Interviewer: The target is ribosomal RNA large subunit methyltransferase H from an unclassified Candidatus Pelagibacter.

Target sequence: MKIEILCEGKIKRDHNINLCNEYCDRVRKLKRSGVTELKINKLSPNILNNIKKKNQTLYVLSENGKFIGTKDLLYIIKNSLMKCNKIIYFVIGNANGLNFDYKNYVNLSLGKLTFTHSLTRLIFCEQIYRCVTQLINHPYHKE

Starting nanobody, numbered sequentially: DVQLVESGGGLVQPGGSLRLSCAASESINEFNTNAWYRQGPGEQRELVAVIIGGRVIQYADSVKGRFTISRDNAKNMVYLLMSNLRPEDTAVYYCNRDQGGPWGQGTQVTVSS

Predicted complex (target, then binder):
Amino acid sequence: MKIEILCEGKIKRDHNINLCNEYCDRVRKLKRSGVTELKINKLSPNILNNIKKKNQTLYVLSENGKFIGTKDLLYIIKNSLMKCNKIIYFVIGNANGLNFDYKNYVNLSLGKLTFTHSLTRLIFCEQIYRCVTQLINHPYHKE
Amino acid sequence: DVQLVESGGGLVQPGGSLRLSCAASESINEFNTNAWYRQGPGEQRELVAVIIGGRVIQYADSVKGRFTISRDNAKNMVYLLMSNLRPEDTAVYYCNRDQGGPWGQGTQVTVSS
Repeated sequence: MKIEILCEGKIKRDHNINLCNEYCDRVRKLKRSGVTELKINKLSPNILNNIKKKNQTLYVLSENGKFIGTKDLLYIIKNSLMKCNKIIYFVIGNANGLNFDYKNYVNLSLGKLTFTHSLTRLIFCEQIYRCVTQLINHPYHKE
Repeated sequence: DVQLVESGGGLVQPGGSLRLSCAASESINEFNTNAWYRQGPGEQRELVAVIIGGRVIQYADSVKGRFTISRDNAKNMVYLLMSNLRPEDTAVYYCNRDQGGPWGQGTQVTVSS
């Protein structure tokens, strides 16, 4: 299964994106988990239209979404693997909010704190990697 | 694909209550995302409530404090308890699992004097 993070707005080239790519590389090395790829792309109207046409699974990360823990995220990933989903999508909005009808999607939040868009993306990449390590009982998740 | 059958709709007066039921052809696991949607006449389908792993994740603002989503794994059922119903709650209600398709026929709720 592939996991794709879709970012609204410009993706800054900073240390945070380099660390995100490190987590993406680590996920690719743990293919026996069932998660074969973690990828970061820019959100576009074409991508959203294709997700909708294909009836593919999409979650929205927003500050107004319900707080989820690592266990809830693990549940989402496990369930998607059990359903034989080929891909799942997570959308991260910018500070201007999401430019589509996000209220009709499942909205999730990483907590009550307000993070920069770049830091939110990094935190989420680490959480995906942490979930992947739990699927295979890799010692990382215990830290 | 899981087959989902909605039931429990009907005609009710304003301020009344209904409990919608969603029967599934396959067992509920602890990880499933279960949701209720509704579609009013000439309107787009809107998300009403979401539950993941037994934890309520989301209610639409228009139904907060009036509607309760729940599930019963032993009975393989998902419920929507609707209280203090209003005319604007009139819609066809659909259950959904894991953002999958296809959509079922739904169950009609009509709130009228």

Designer: All structures and changes in binding here are predictions, not measurements.

Interviewer: What does F31→W/V56→W/D98→Y do to the binder?

Designer: Predicted affinity rises sharply, making this the parent. In CDR1, W31 keeps phenylalanine's packing on target K78, N79 and M82. In CDR2, V56 only grazes target K66, whereas W56 covers K66, I68, D72, Y75, V106 and L108. In CDR3, Y98 trades a hydrogen bond to target N79 for packing on T57, Y59, Y105 and V106, plus hydrogen bonds to the L58 and V106 backbone. Larger rings plausibly bury more surface, but the pose shifts and the three contributions are mixed.

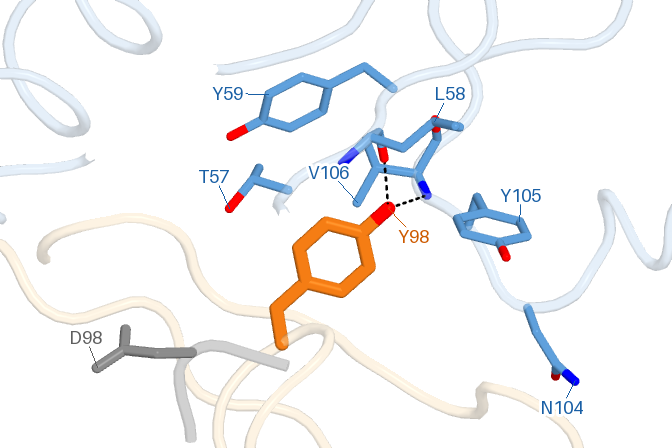
D98→Y near target T57, L58, Y59, Y105 and V106, with the old side chain gray, the new one orange and target residues blue. The close-ups each come from a single predicted structure, whose polar contacts are dashed; the text counts only contacts that most of the models share.

Interviewer: What about reverting just Y98→D?

Designer: That underperforms in silico. Aspartate regains the hydrogen bond to target N79 and forms a salt bridge with K83, but tyrosine's packing and backbone bonds vanish as the pose shifts. This isolates Y98 as a contributor, apparently worth more than the charge pair, so it stays.

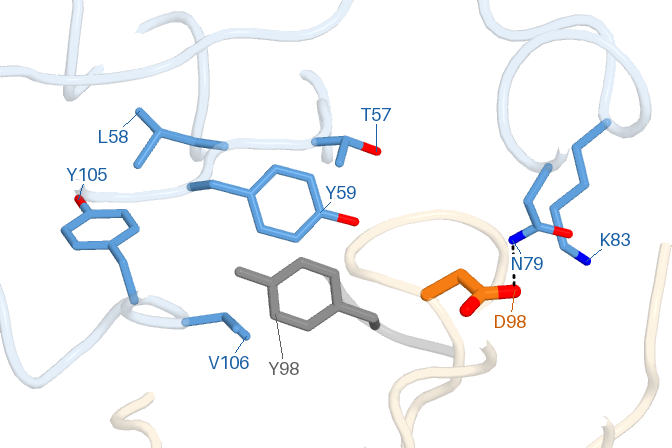
Y98→D with target T57, L58, Y59, N79, K83, Y105 and V106.

Interviewer: And R55→P, in CDR2?

Designer: Predicted binding is reduced. Arginine lies against target Y75, while proline makes no lasting contact, and binder W31 and I52 lose their packing on target N79. Proline may lack the reach or constrain the loop awkwardly.

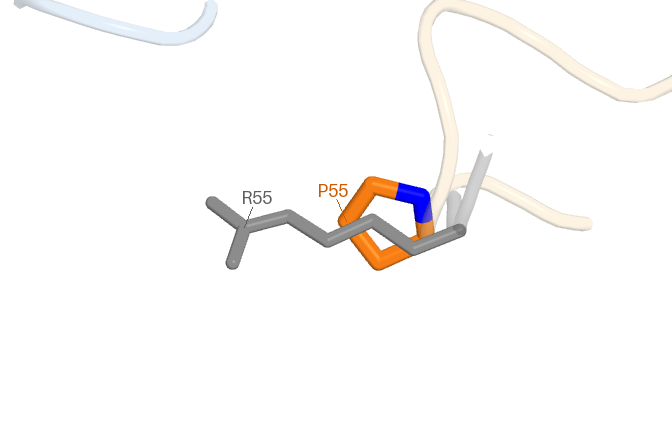
R55→P, with no target residue near enough to draw.

Interviewer: How does G53→L fare in the same loop?

Designer: It is predicted to destabilize the complex. Leucine packs on target Y75 and I76, where glycine only brushes Y75 and N79. However, binder T33 loses its hydrogen bond to target K83, and binder I52 leaves target N79. The added bulk seems to displace neighboring contacts.

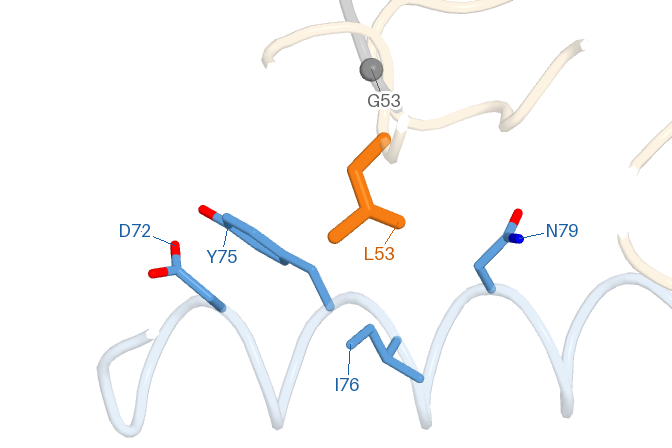
G53→L beside target D72, Y75, I76 and N79.

Interviewer: What happens with W56→Y/Y98→F/G100→Y?

Designer: Predicted affinity falls steeply, and the nanobody adopts a different pose. Y56 now meets target H15, N16, L119 and L122, F98 meets L113 and I123, and Y100 meets T70. Phenylalanine lacks tyrosine's hydrogen-bonding hydroxyl, and tyrosine is smaller than tryptophan. Either could matter, as could the bulk at binder position 100.

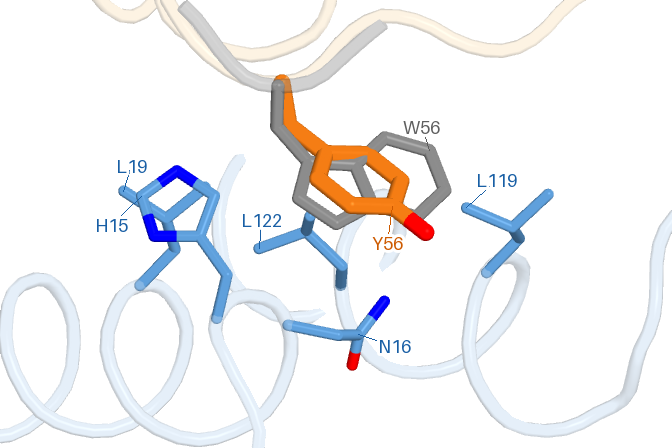
W56→Y with target H15, N16, L19, L119 and L122.

Interviewer: And G54→A/Q58→L/Q99→Y?

Designer: This step is predicted to diminish binding greatly. A54 gains a backbone hydrogen bond to target Y75, but L58 gives up glutamine's contacts with target V106 and N107 to rest on K66. Binder Q99 packs on target T57, L58 and Y105 and bonds to the Q56 and L58 backbone, whereas Y99 scarcely reaches N55 and Q56. That loss is a plausible cause, though it isn't isolated.

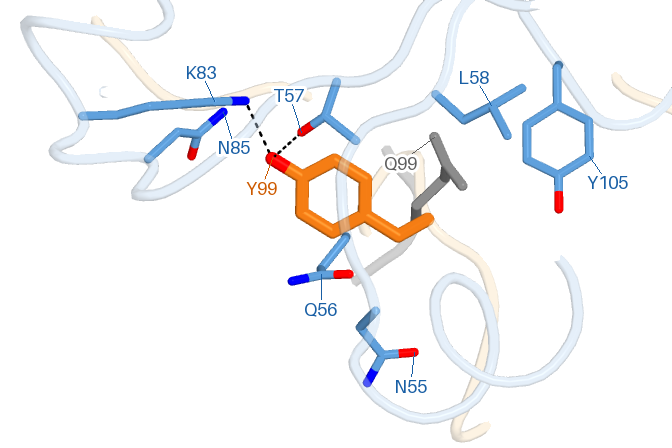
Q99→Y near target N55, Q56, T57, L58 and Y105.

Interviewer: What comes of W31→T/G53→H/G100→S?

Designer: It underperforms badly in silico. Of tryptophan's contacts with target K78, N79 and M82, the small threonine keeps only N79. H53 adds packing on target Y75, I76 and N79, while S100, like glycine, just skims N55. Lost coverage and crowding in CDR2 may both contribute.

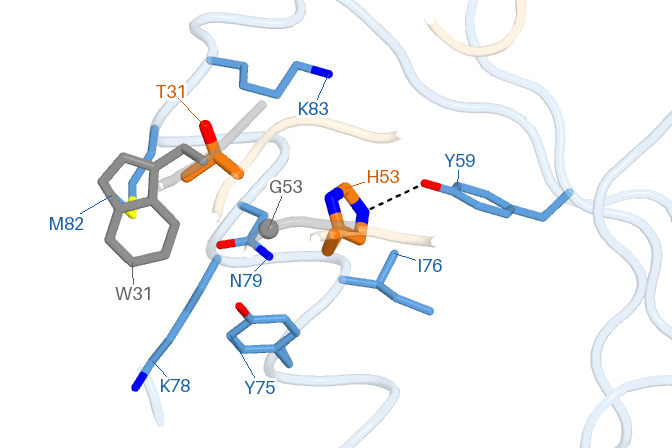
W31→T and G53→H with target Y75, I76, K78, N79 and M82.

Interviewer: Back in CDR1, what about T33→E?

Designer: Predicted binding is reduced. Threonine hydrogen-bonds to target K83, whereas glutamate forms a salt bridge with it and hydrogen-bonds to Y59 and N79. These richer contacts don't explain the result, though stripping water from a charged group may cost more than they return.

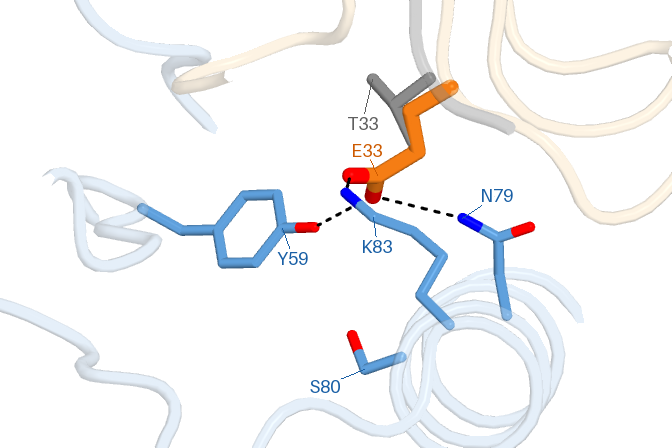
T33→E beside target Y59, N79, S80 and K83.

Interviewer: How about R55→L?

Designer: It is predicted to destabilize the complex severely. Arginine's contact with target Y75 can't be compared with leucine's, because no reliable pose emerges. With proline also losing, this position seems to prefer a long, charged side chain to a nonpolar one.

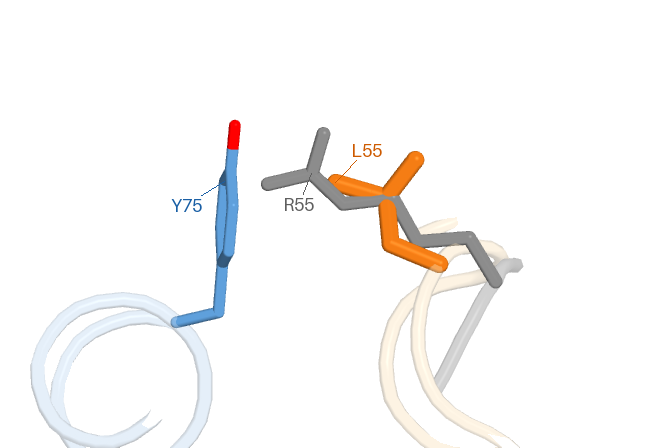
R55→L near target Y75.

Interviewer: What does I52→V/G54→N/G100→S do?

Designer: Predicted affinity falls. The shorter V52 packs on target Y75 instead of N79, while N54 and S100 stay at the margins, like the glycines they replace. Binder T33 loses its bond to target K83, and binder W56 leaves target V106. The fit may loosen, but no single substitution can be blamed.

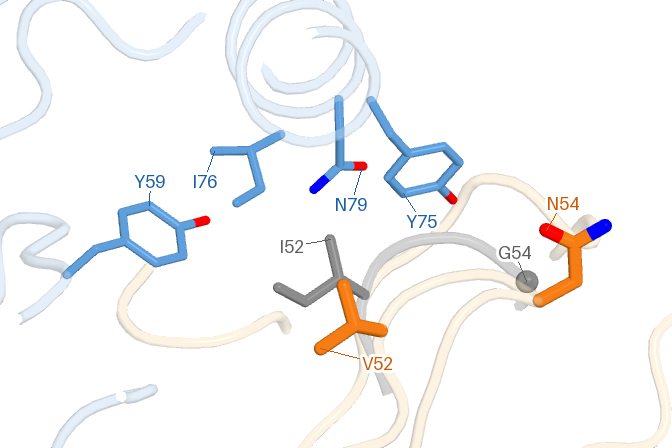
I52→V and G54→N with target Y59, Y75, I76 and N79.

Interviewer: And V50→G, at the start of CDR2?

Designer: Predicted binding is drastically reduced. Valine packs on target V106, and with glycine the placement of the binder becomes uncertain. Removing the side chain probably leaves a hydrophobic gap and may weaken the loop's support.

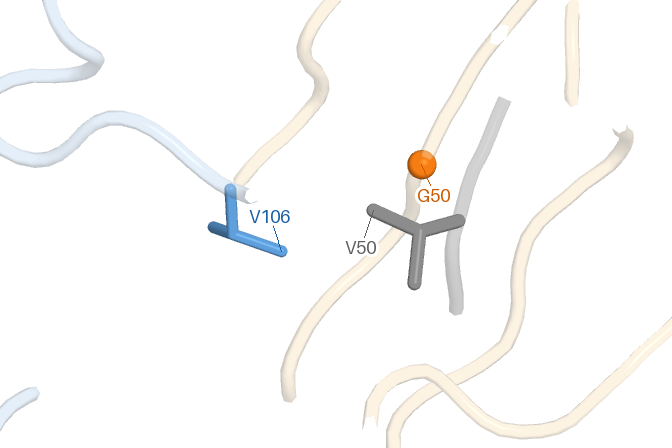
V50→G beside target V106.

Interviewer: What about G101→M, in CDR3?

Designer: It underperforms in silico. Both residues only graze target N55, and binder Q99 gains packing on target Q56, so the contacts offer no explanation. Methionine may simply add a flexible, oily chain with nowhere to bury it.

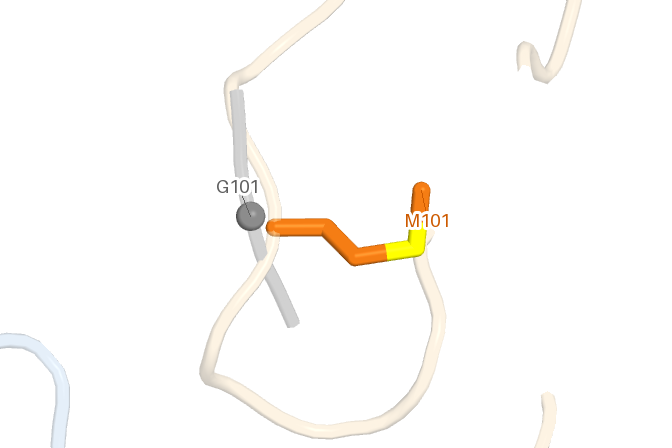
G101→M, with no target residue within drawing range.

Interviewer: How does Q58→D fare in CDR2?

Designer: It is predicted to boost binding and becomes the parent. Glutamine's packing on target V106 and hydrogen bond to the N107 backbone give way to packing on K66. A short acidic group may suit that lysine's surroundings, although no salt bridge appears.

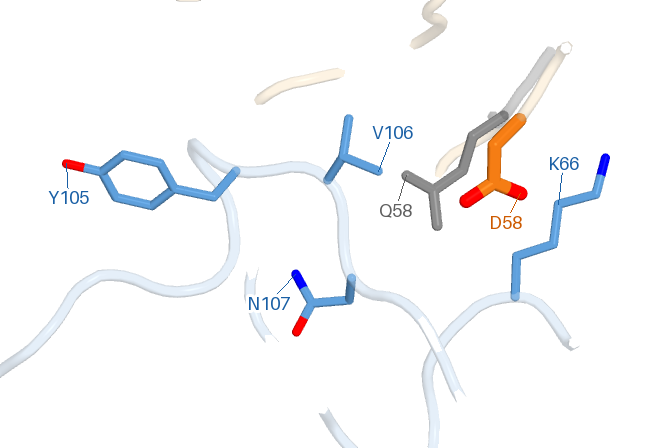
Q58→D with target K66, Y105, V106 and N107.

Interviewer: And Q99→M on that parent?

Designer: Predicted affinity drops a long way. Glutamine packs on target T57 and Y105, while methionine, in a shifted pose, meets G69, T70, L110 and Q127. Binder W56 also loses target I68. Since Y99 leaves the same site, glutamine's slim shape and polar tip may both help seat CDR3.

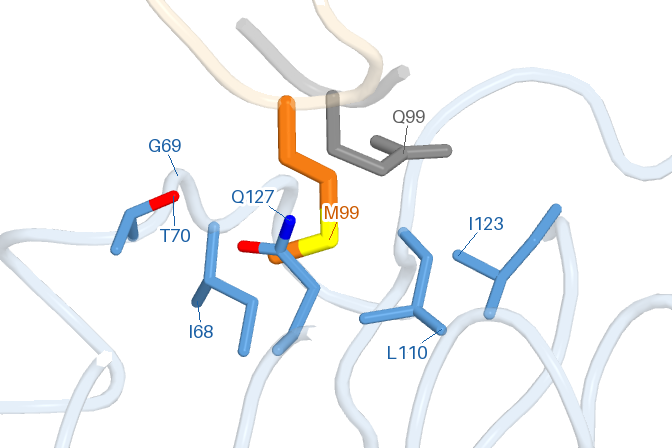
Q99→M with target I68, G69, T70, L110 and Q127.

Interviewer: What happens with T33→S/D58→E/G100→D?

Designer: The combination is predicted to destabilize the complex markedly. In the parent, T33 bonds to target K83, D58 rests on target K66, and G100's backbone bonds to target N55. The variant has no dependable pose, so I can't say which contacts survive.

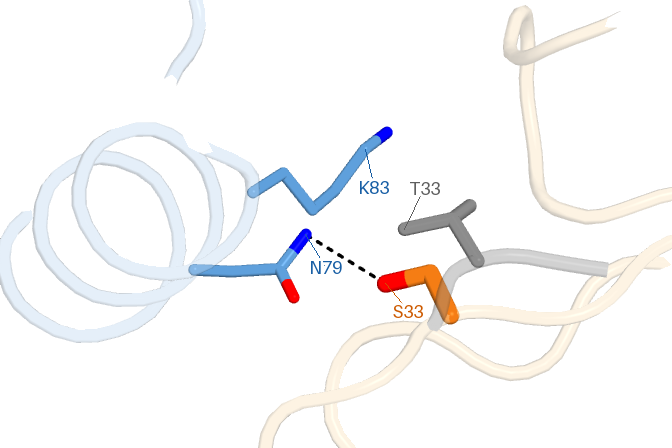
T33→S near target N79 and K83.

Interviewer: And D58→E alone?

Designer: That also underperforms heavily in silico, with no trustworthy pose to compare against aspartate's contact with target K66. It could account for the previous result by itself. Glutamate has the same charge and one more carbon, so exact placement of the acid seems to matter.

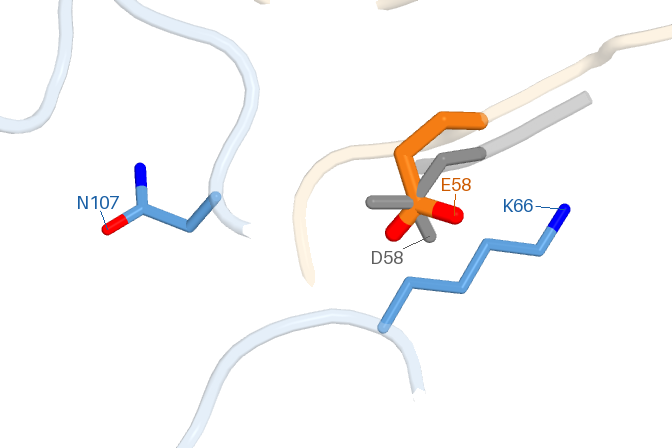
D58→E beside target K66 and N107.

Interviewer: What about G101→P?

Designer: Predicted binding is improved, and proline is carried forward. Like glycine, it merely brushes target N55, so contacts don't explain the gain. Proline may stiffen CDR3 in a useful shape, which flexible methionine would not do.

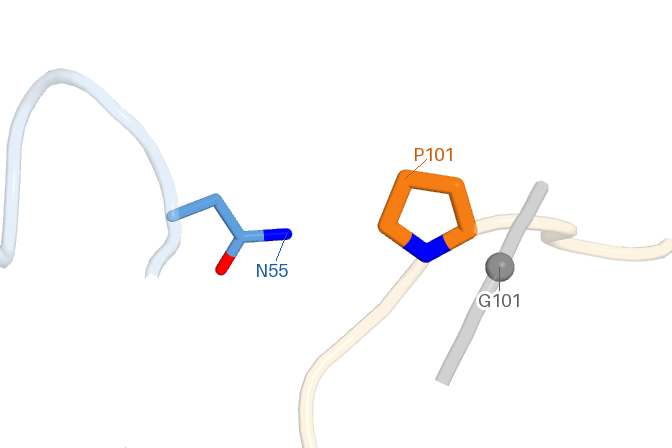
G101→P near target N55.

Interviewer: Which design is best overall?

Designer: The one carrying F31→W/V56→W/Q58→D/D98→Y/G101→P. It far outperforms the starting nanobody in silico, and its interface is modelled with confidence.

Its sequence is: DVQLVESGGGLVQPGGSLRLSCAASESINEWNTNAWYRQGPGEQRELVAVIIGGRWIDYADSVKGRFTISRDNAKNMVYLLMSNLRPEDTAVYYCNRYQGPPWGQGTQVTVSS

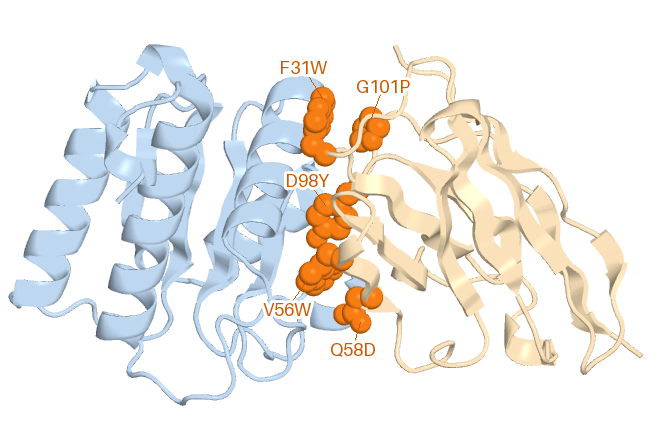
The whole final complex, with the target pale blue, the binder pale orange and side chains that differ from the start as orange spheres.

Interviewer: So what does this target want from a binder?

Designer: The predictions favor broad aromatic packing across its helix and neighboring loops. Binder W31 covers target Y75, K78, N79 and M82, and binder W56 spans target K66, D72, V106 and L108, though neither tryptophan is tested alone. The clearest case is binder Y98, which packs on target T57, Y59 and V106 while hydrogen-bonding to the target's backbone.

Around those rings, they favor hydrophobic valine at binder position 50 against target V106, a short acid at 58 beside target K66, and glutamine at 99 against target T57 and Y105. Binder position 101 does best with proline, and 55 with arginine, although that arginine makes no steady contact in the final model.

On the binder, the predictions argue against bulk at 53, glycine at 50, glutamate at 33 or 58, proline or leucine at 55, and methionine at 99 or 101. Extra salt bridges are no guarantee either: both substitutions that pair an acid with target K83 lower predicted affinity.